Designing a minibinder against a bacterial DUF1653 domain-containing protein

The binder covered a target surface made largely of beta strands, with exposed backbone edges, a hydrophobic patch and a neighbouring area of aromatic and charged side chains. Nothing was measured in a lab: structures and outcomes alike were computed predictions.

Target sequence: MKVKKGIYKHFKGHTYKVIGIGRHSESLEEFVVYINTEDENDIWLRPEKMFLENVTKDGETFPRFQFIKED

Starting binder, 91 residues: QLNLRFDGVKRKPYVLTASGPDADELVFRIRRNDDGTVTLSAIRDDDDPRVPPDPDRVASATVPADEFAGATLTLRFRDGDVVRVRIRAPR

The predicted pose of the binder on its target:
């Protein structure tokens, strides 16, 4: 389990809250469950590997989601 | 075939079972709308989908909120690929 609950900033500037972890029953891979901090009716499920990966644009590498603080 | 169980959403975690091309690489979005419906989206994008991606990379279906648990939803991408999603509410 490498993703902790809390507030994250997406590289495009938007803020999300990780509220839980889903589990893929067949592959054992996990999904990150997160919400838009401005709208809790809007729930996202993203593969954990994709949530944790870095993004490279124009030769620069940065995290897709950057941990800010615990909530 | 992809089976997701996720905690931390209200009191009853859902089990989402998706099948279709690359279903385990998709981002899913569940949105409760103001009109009493729920929209499920499957997204083929690396970016934050709050800024909508190319419509060819998103498939969606909407049902009444009281019909979401137990529903089977068919998500059709513009290229013809189909992802079928069954929603269960575990105990």
């Amino acid at each position: 389990m490498k993703v902790k609950k809390g507030i994250y900033k997406h590289f495009k500037g938007h803020t999300y809250k990780v509220i839980g972890i889903g589990r893929h029953s067949e592959s054992l891979e996990e999904f990150v469950v997160y919400i838009n901090t401005e709208d809790e009716n809007d729930i996202w499920l993203r593969p954990e590997k994709m949530f944790l990966e870095n993004v490279t644009k124009d030769g620069e590498t940065f995290p897709r989601f950057q941990f800010i603080k615990e909530d | 075939q992809l089976n997701l169980r996720f905690d931390g959403v209200k009191r009853k975690p859902y089990v989402l079972t998706a099948s279709g091309p690359d279903a385990d690489e998709l981002v899913f979005r569940i949105r409760r709308n103001d009109d009493g419906t729920v929209t499920l989206s499957a997204i083929r994008d690396d970016d934050d989908p709050r800024v909508p991606p190319d419509p060819d990379r998103v498939a969606s279906a909407t049902v009444p909120a009281d019909e979401f648990a137990g529903a089977t939803l068919t998500l059709r991408f513009r290229d013809g690929d189909v992802v079928r999603v069954r929603i269960r509410a575990p105990r």

Initially, the binder's first and third strands hydrogen-bonded to the target's backbone and covered its F31, V33, I43 and L45. A binder loop spanning positions 46 to 50 reached target H10, H14, Y16 and R64. Each step mutated the baseline, meaning the best design so far.

Step 1. Summary for L4->I + P90->R: a predicted improvement. In the first strand, isoleucine kept leucine's packing against target F31 and L45 and added G22, while binder F28 gained contact with target F31. Loop position 90 made no lasting contact with either side chain. Neither mutation could be credited alone, and both entered the baseline.

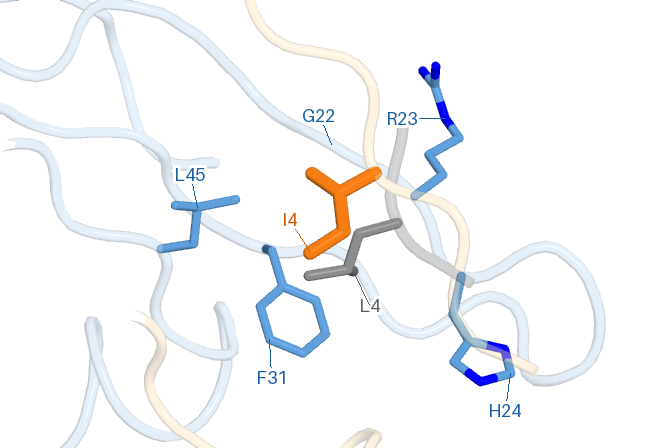
L4->I near target G22, F31 and L45, with the old side chain gray, the new one orange and target residues blue. Only one of the repeated predictions is pictured each time, with dashes for its possible hydrogen bonds; some don't hold up in repeat predictions, and the text doesn't count them.

Step 2. Flagging D7->G + D47->Y: probably looser than the baseline. First-strand position 7 only grazed target I19 either way. In the loop, D47 had made a backbone hydrogen bond to target H10, packed against F11 and formed a salt bridge with R64, whereas tyrosine merely brushed W44. Losing an acid beside basic target residues was a plausible cause. The pair was discarded.

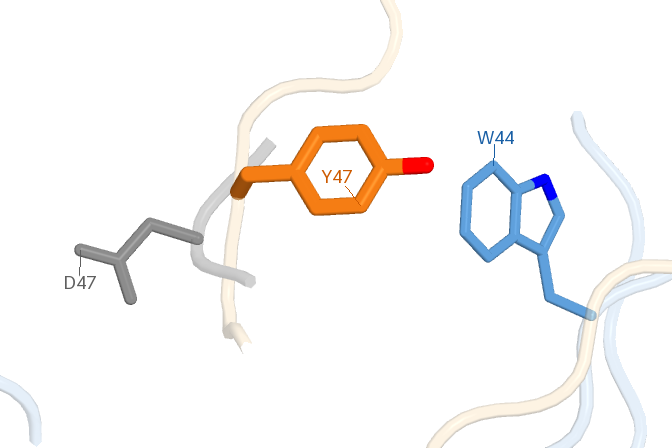
D47->Y near target W44, with the old binder laid onto the new pose.

Step 3. Once D24->T + P49->M was introduced, the predicted interaction persisted essentially unaltered. Both positions lay in loops. Threonine turned a glancing contact with target H24 into packing, and methionine traded proline's contacts with target H10, Y16 and W44 for F11 and K57. Gains and losses may have cancelled, and the baseline stood.

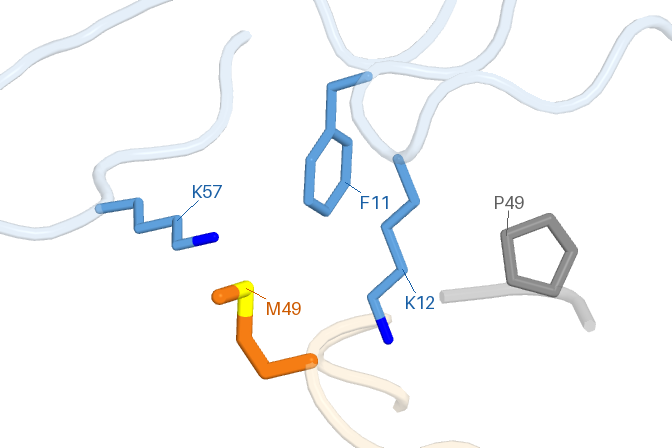
P49->M near target F11, K12 and K57, with the old binder laid onto the new pose.

Step 4. The model said L26->T + I30->M left the interface about as strong. Loop position 26 stayed at the fringe of the hydrophobic patch. In the third strand, methionine preserved the backbone hydrogen bond to target I43 and added packing there, suggesting room for another sizeable nonpolar residue. Neither was kept.

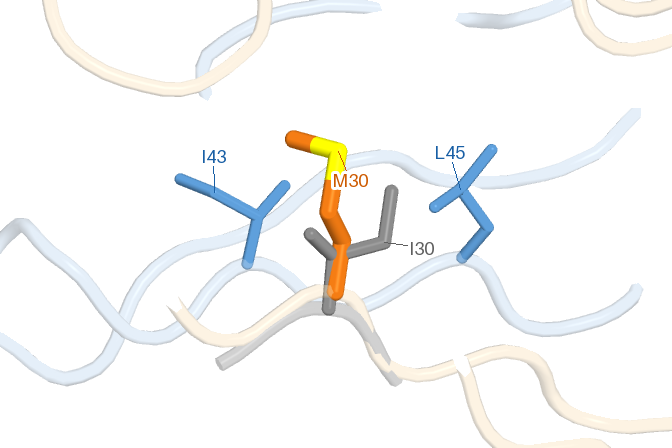
I30->M beside target I43 and L45.

Step 5. R50->D was predicted to leave the binder about as potent as the baseline. Aspartate retained this loop position's hydrogen bond and packing with target H14 but lost Y16, while binder D48 gained a salt bridge to target K12. Positive charge here appeared dispensable, though arginine stayed.

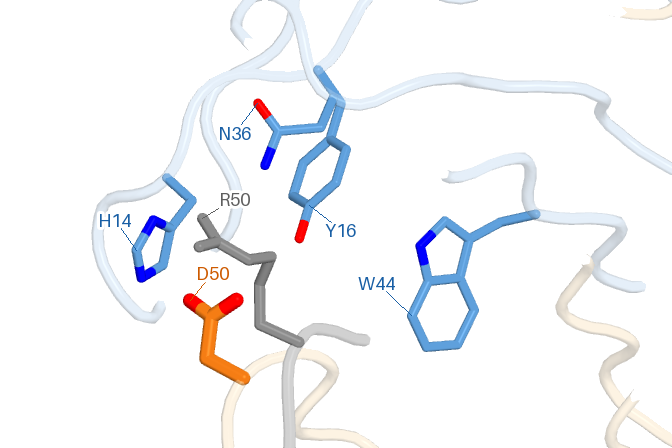
R50->D near target H14, Y16, N36 and W44.

Step 6. Summary for I4->L + R31->M: a neutral change in the prediction. Leucine gave up target G22 but still covered F31 and L45. In the third strand, methionine packed against target N41 and D42, which arginine had only skimmed. The result cast doubt on isoleucine as the source of the first step's gain. The baseline was retained.

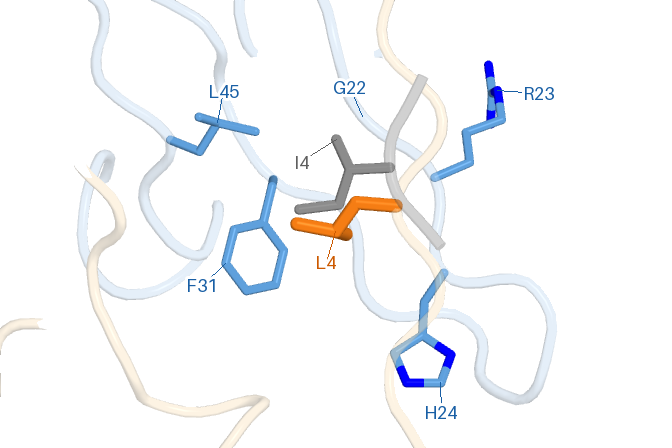
I4->L beside target G22, F31 and L45.

Step 7. Flagging D48->G: probably indistinguishable from the baseline. Removing this loop side chain ended its packing against target K12, and binder D47 lost its backbone hydrogen bond to target H10. Those contacts apparently contributed little in this design. Glycine was not adopted.

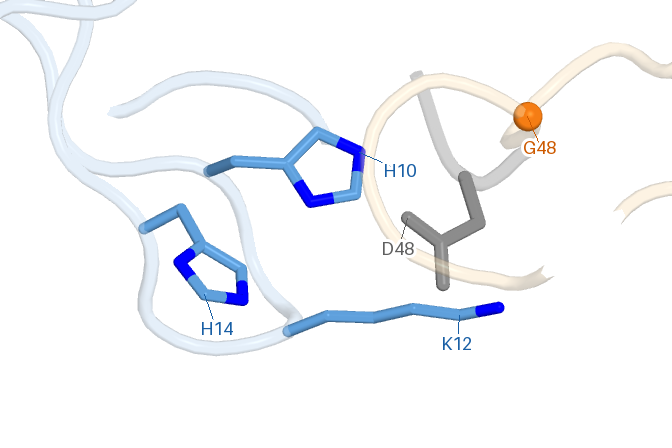
D48->G near target H10, K12 and H14.

Step 8. Once F6->D + D47->Y was introduced, the predicted interaction weakened. The first strand's F6 had rested on target V33 and L45, but aspartate only grazed I19, and Y47 held no stable contact. The binder shifted, and its I4 left target G22 and F31. A charge likely suited the hydrophobic patch poorly, although Y47 had already featured in one setback. Both were dropped.

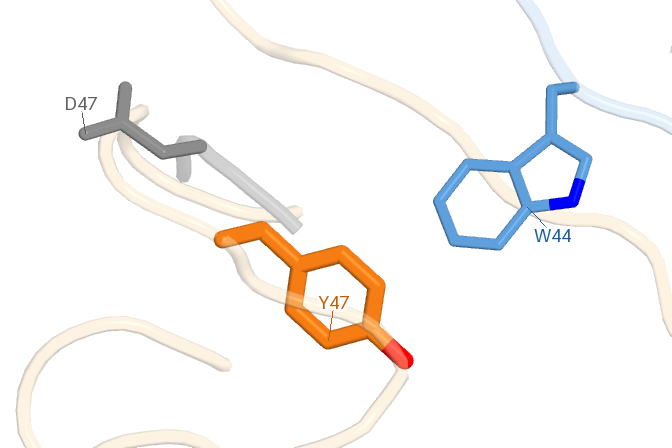
D47->Y near target W44, with the old binder superimposed on the new pose.

Step 9. The model said R31->Q left the interface effectively intact. Like arginine, glutamine made only passing contact with target N41 and D42. Having formed no salt bridge with the nearby target acids, arginine seemingly had little to lose. The baseline stayed.

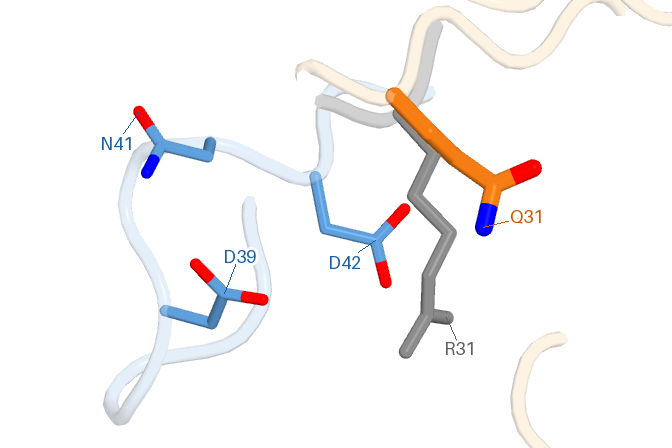
R31->Q near target D39, N41 and D42.

Step 10. D7->L + R11->G was predicted to make the binder more potent. Leucine lightly touched target I19 and V33, and second-strand position 11 stayed off the interface. Elsewhere, binder R5 gained a backbone hydrogen bond with target R23 and binder D48 bonded to target Y16, though some packing on target L45 and W44 disappeared. Better strand pairing may have helped, but neither mutation was isolated. Both were carried forward.

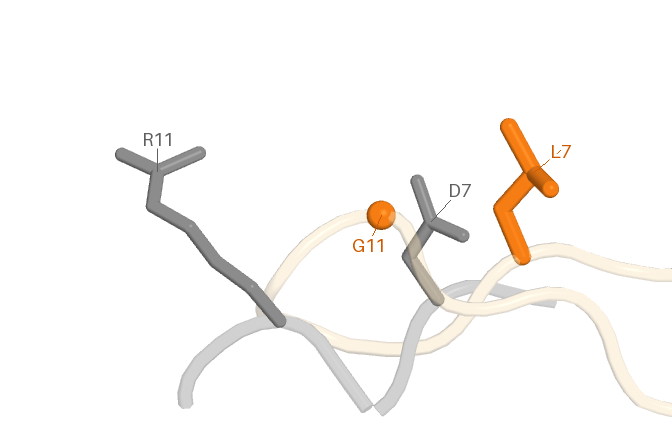
D7->L + R11->G, with no target residue close enough to be drawn.

Step 11. Summary for F6->Q: a predicted setback. Glutamine packed against target I43 instead of V33 and L45, and the backbone hydrogen bonds from binder N3 and R5 to target S25 and R23 vanished. This single mutation suggested that phenylalanine both covered the patch and steadied the first strand. F6 was kept.

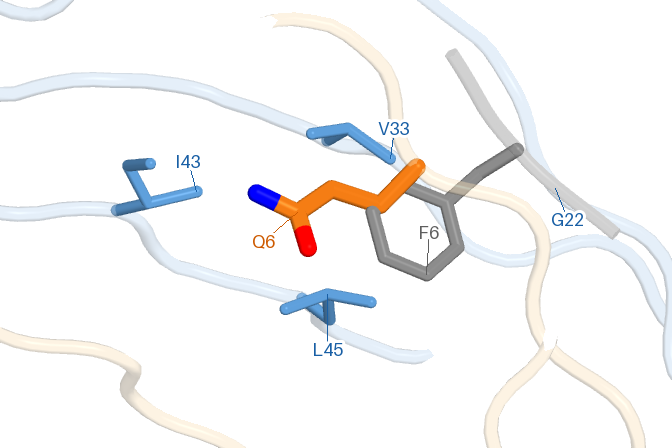
F6->Q among target G22, V33, I43 and L45.

Step 12. Flagging L2->M + I30->S: probably looser than the baseline. Methionine preserved the first strand's packing on target H24 and F31, and serine kept the backbone bond to target I43. Yet the backbone bonds to target S25 and R23 were lost, and binder V9 left target I43. A small polar residue at 30 may have undermined the surrounding packing, though M2 could not be cleared. Neither was retained.

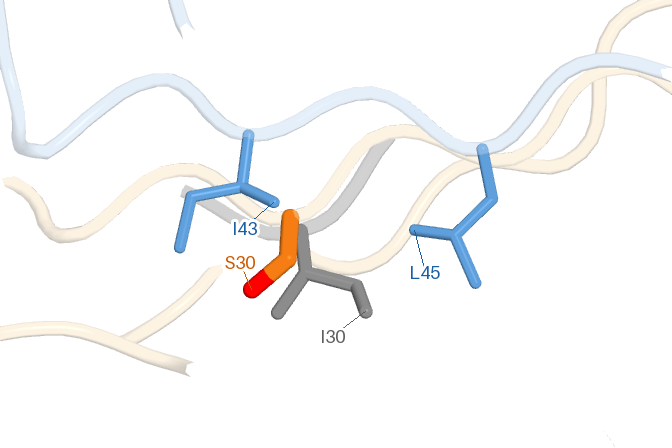
I30->S beside target I43 and L45.

Step 13. Once N3->D + R50->D was introduced, predicted binding remained much the same. D3 kept both kinds of hydrogen bond to target S25, including the backbone pairing. D50 gave up arginine's contacts with target T15, Y16 and N36 but held H14, again suggesting that the long side chain was optional. The baseline stood.

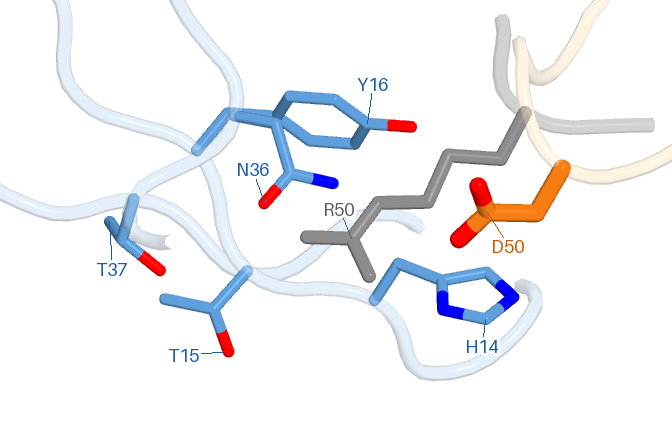
R50->D near target H14, T15, Y16 and N36.

Step 14. The model said I4->L, now made alone, left the interface about as strong. Leucine exchanged target G22 and R23 for H24 while still packing on F31. Either branched hydrophobic side chain evidently served, and isoleucine remained.

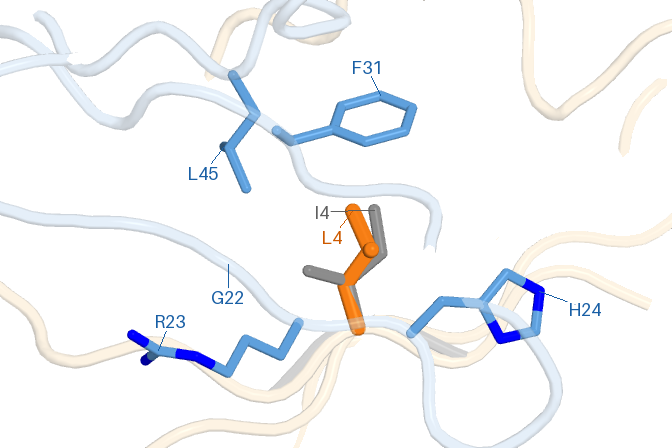
I4->L beside target G22, R23, H24 and F31.

Step 15. P52->N was predicted to make the binder more potent. Neither residue at this loop position held a lasting target contact, but binder D47, D48 and R50 gained packing on target K12, Y16 and W44, respectively. Removing proline's backbone constraint may have let the loop settle closer. N52 joined the baseline.

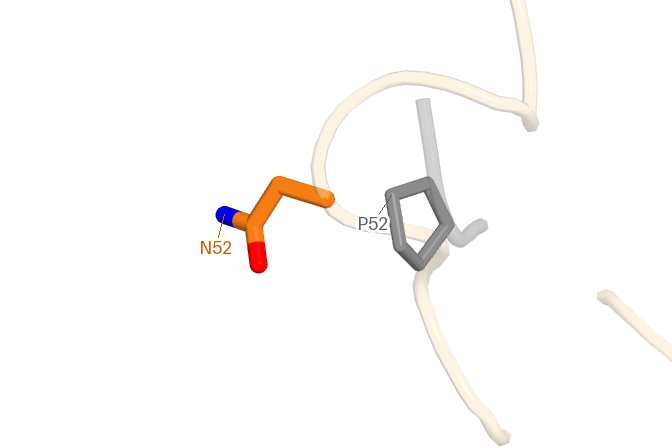
P52->N, with no target residue near enough to be shown.

Step 16. Summary for I30->T + D48->E: a predicted setback. Threonine kept the backbone bond to target I43. The longer glutamate still reached target H10, H14 and Y16, but lost K12 packing and the hydrogen bond to H14. The first strand's backbone bonds to target S25 and R23 disappeared, as they had with serine at 30, implicating the polar replacement without isolating it. The pair was rejected.

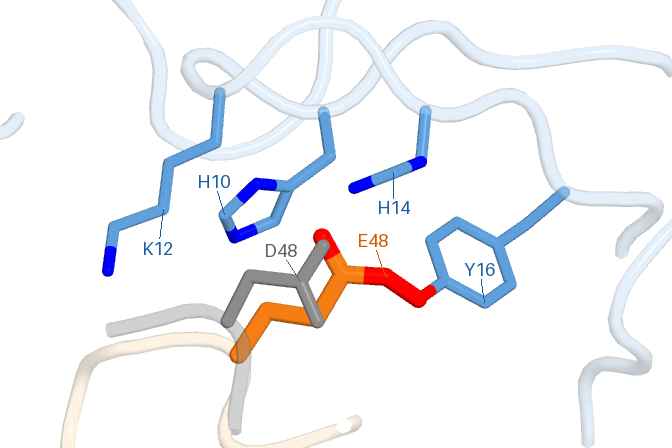
D48->E among target H10, K12, H14 and Y16.

Step 17. Flagging I4->K: probably much looser than the baseline. Lysine still lay against target F31 and L45, but G22 packing and the backbone bonds to target S25 and R23 were lost. Since leucine had been tolerated, the likely problem was placing a charge on the hydrophobic patch. Isoleucine stayed.

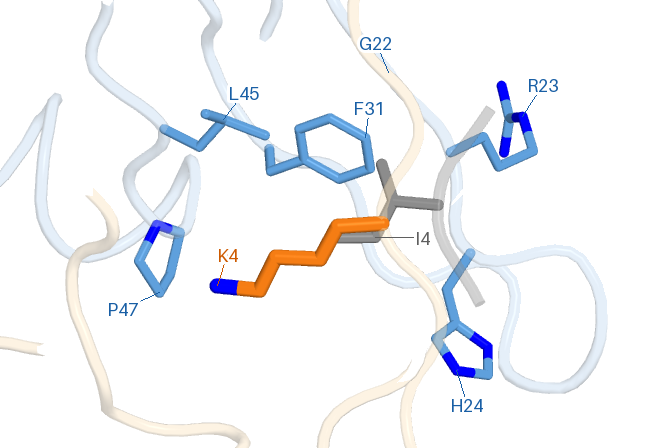
I4->K near target G22, F31, L45 and P47.

Step 18. Once R5->N was introduced, the predicted interaction was practically unchanged. Asparagine lost arginine's packing on target S25 but preserved the backbone hydrogen bond with R23, so this first-strand position seemed to work mainly through its backbone. It was not adopted.

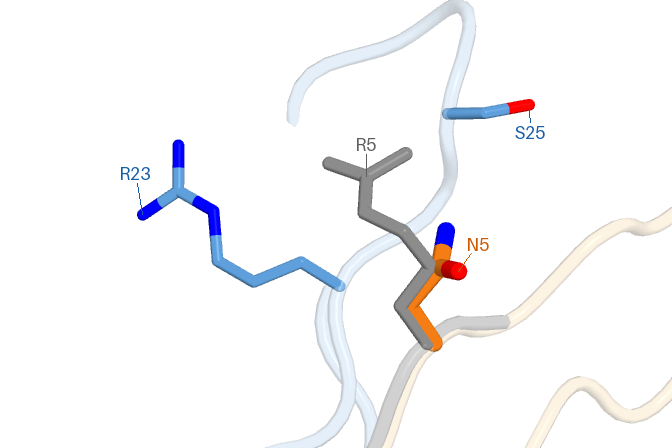
R5->N beside target R23 and S25.

The best design came from step 15 and carried L4->I + D7->L + R11->G + P52->N + P90->R. Its interface was modelled with confidence, and its predicted binding was far better than the starting design's.

Final binder: QLNIRFLGVKGKPYVLTASGPDADELVFRIRRNDDGTVTLSAIRDDDDPRVNPDPDRVASATVPADEFAGATLTLRFRDGDVVRVRIRARR

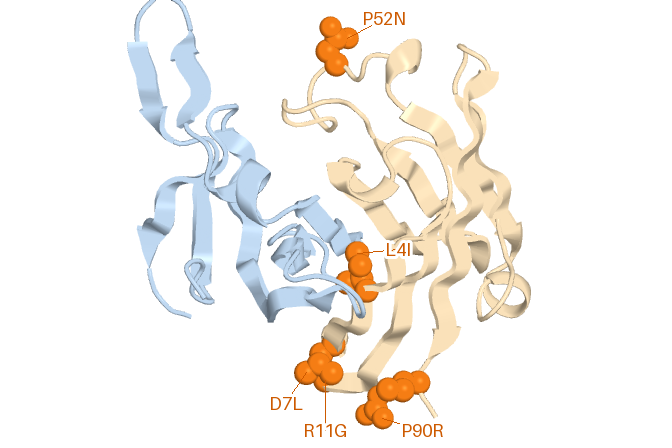
The whole final complex, with the target pale blue, the binder pale orange and side chains that differ from the start as orange spheres.

Overall, the predictions favored hydrophobic cover for target F31, V33 and L45: isoleucine or leucine at binder position 4, phenylalanine at 6 and, less certainly, isoleucine or methionine at 30. They also favored backbone pairing from binder positions 3 and 5 to target S25 and R23, alongside the bonds from binder 28, 30 and 32 to target L45, I43 and N41.

In the binder's loop, the predictions favored asparagine over proline at 52 and, tentatively, aspartate at 47 near the target's basic residues. Binder positions 3, 5, 31 and 50 tolerated the replacements tried. The clearest things to avoid were lysine at 4 and a polar residue at 6, while serine or threonine at 30 and tyrosine at 47 were suspect on the evidence of paired mutations only.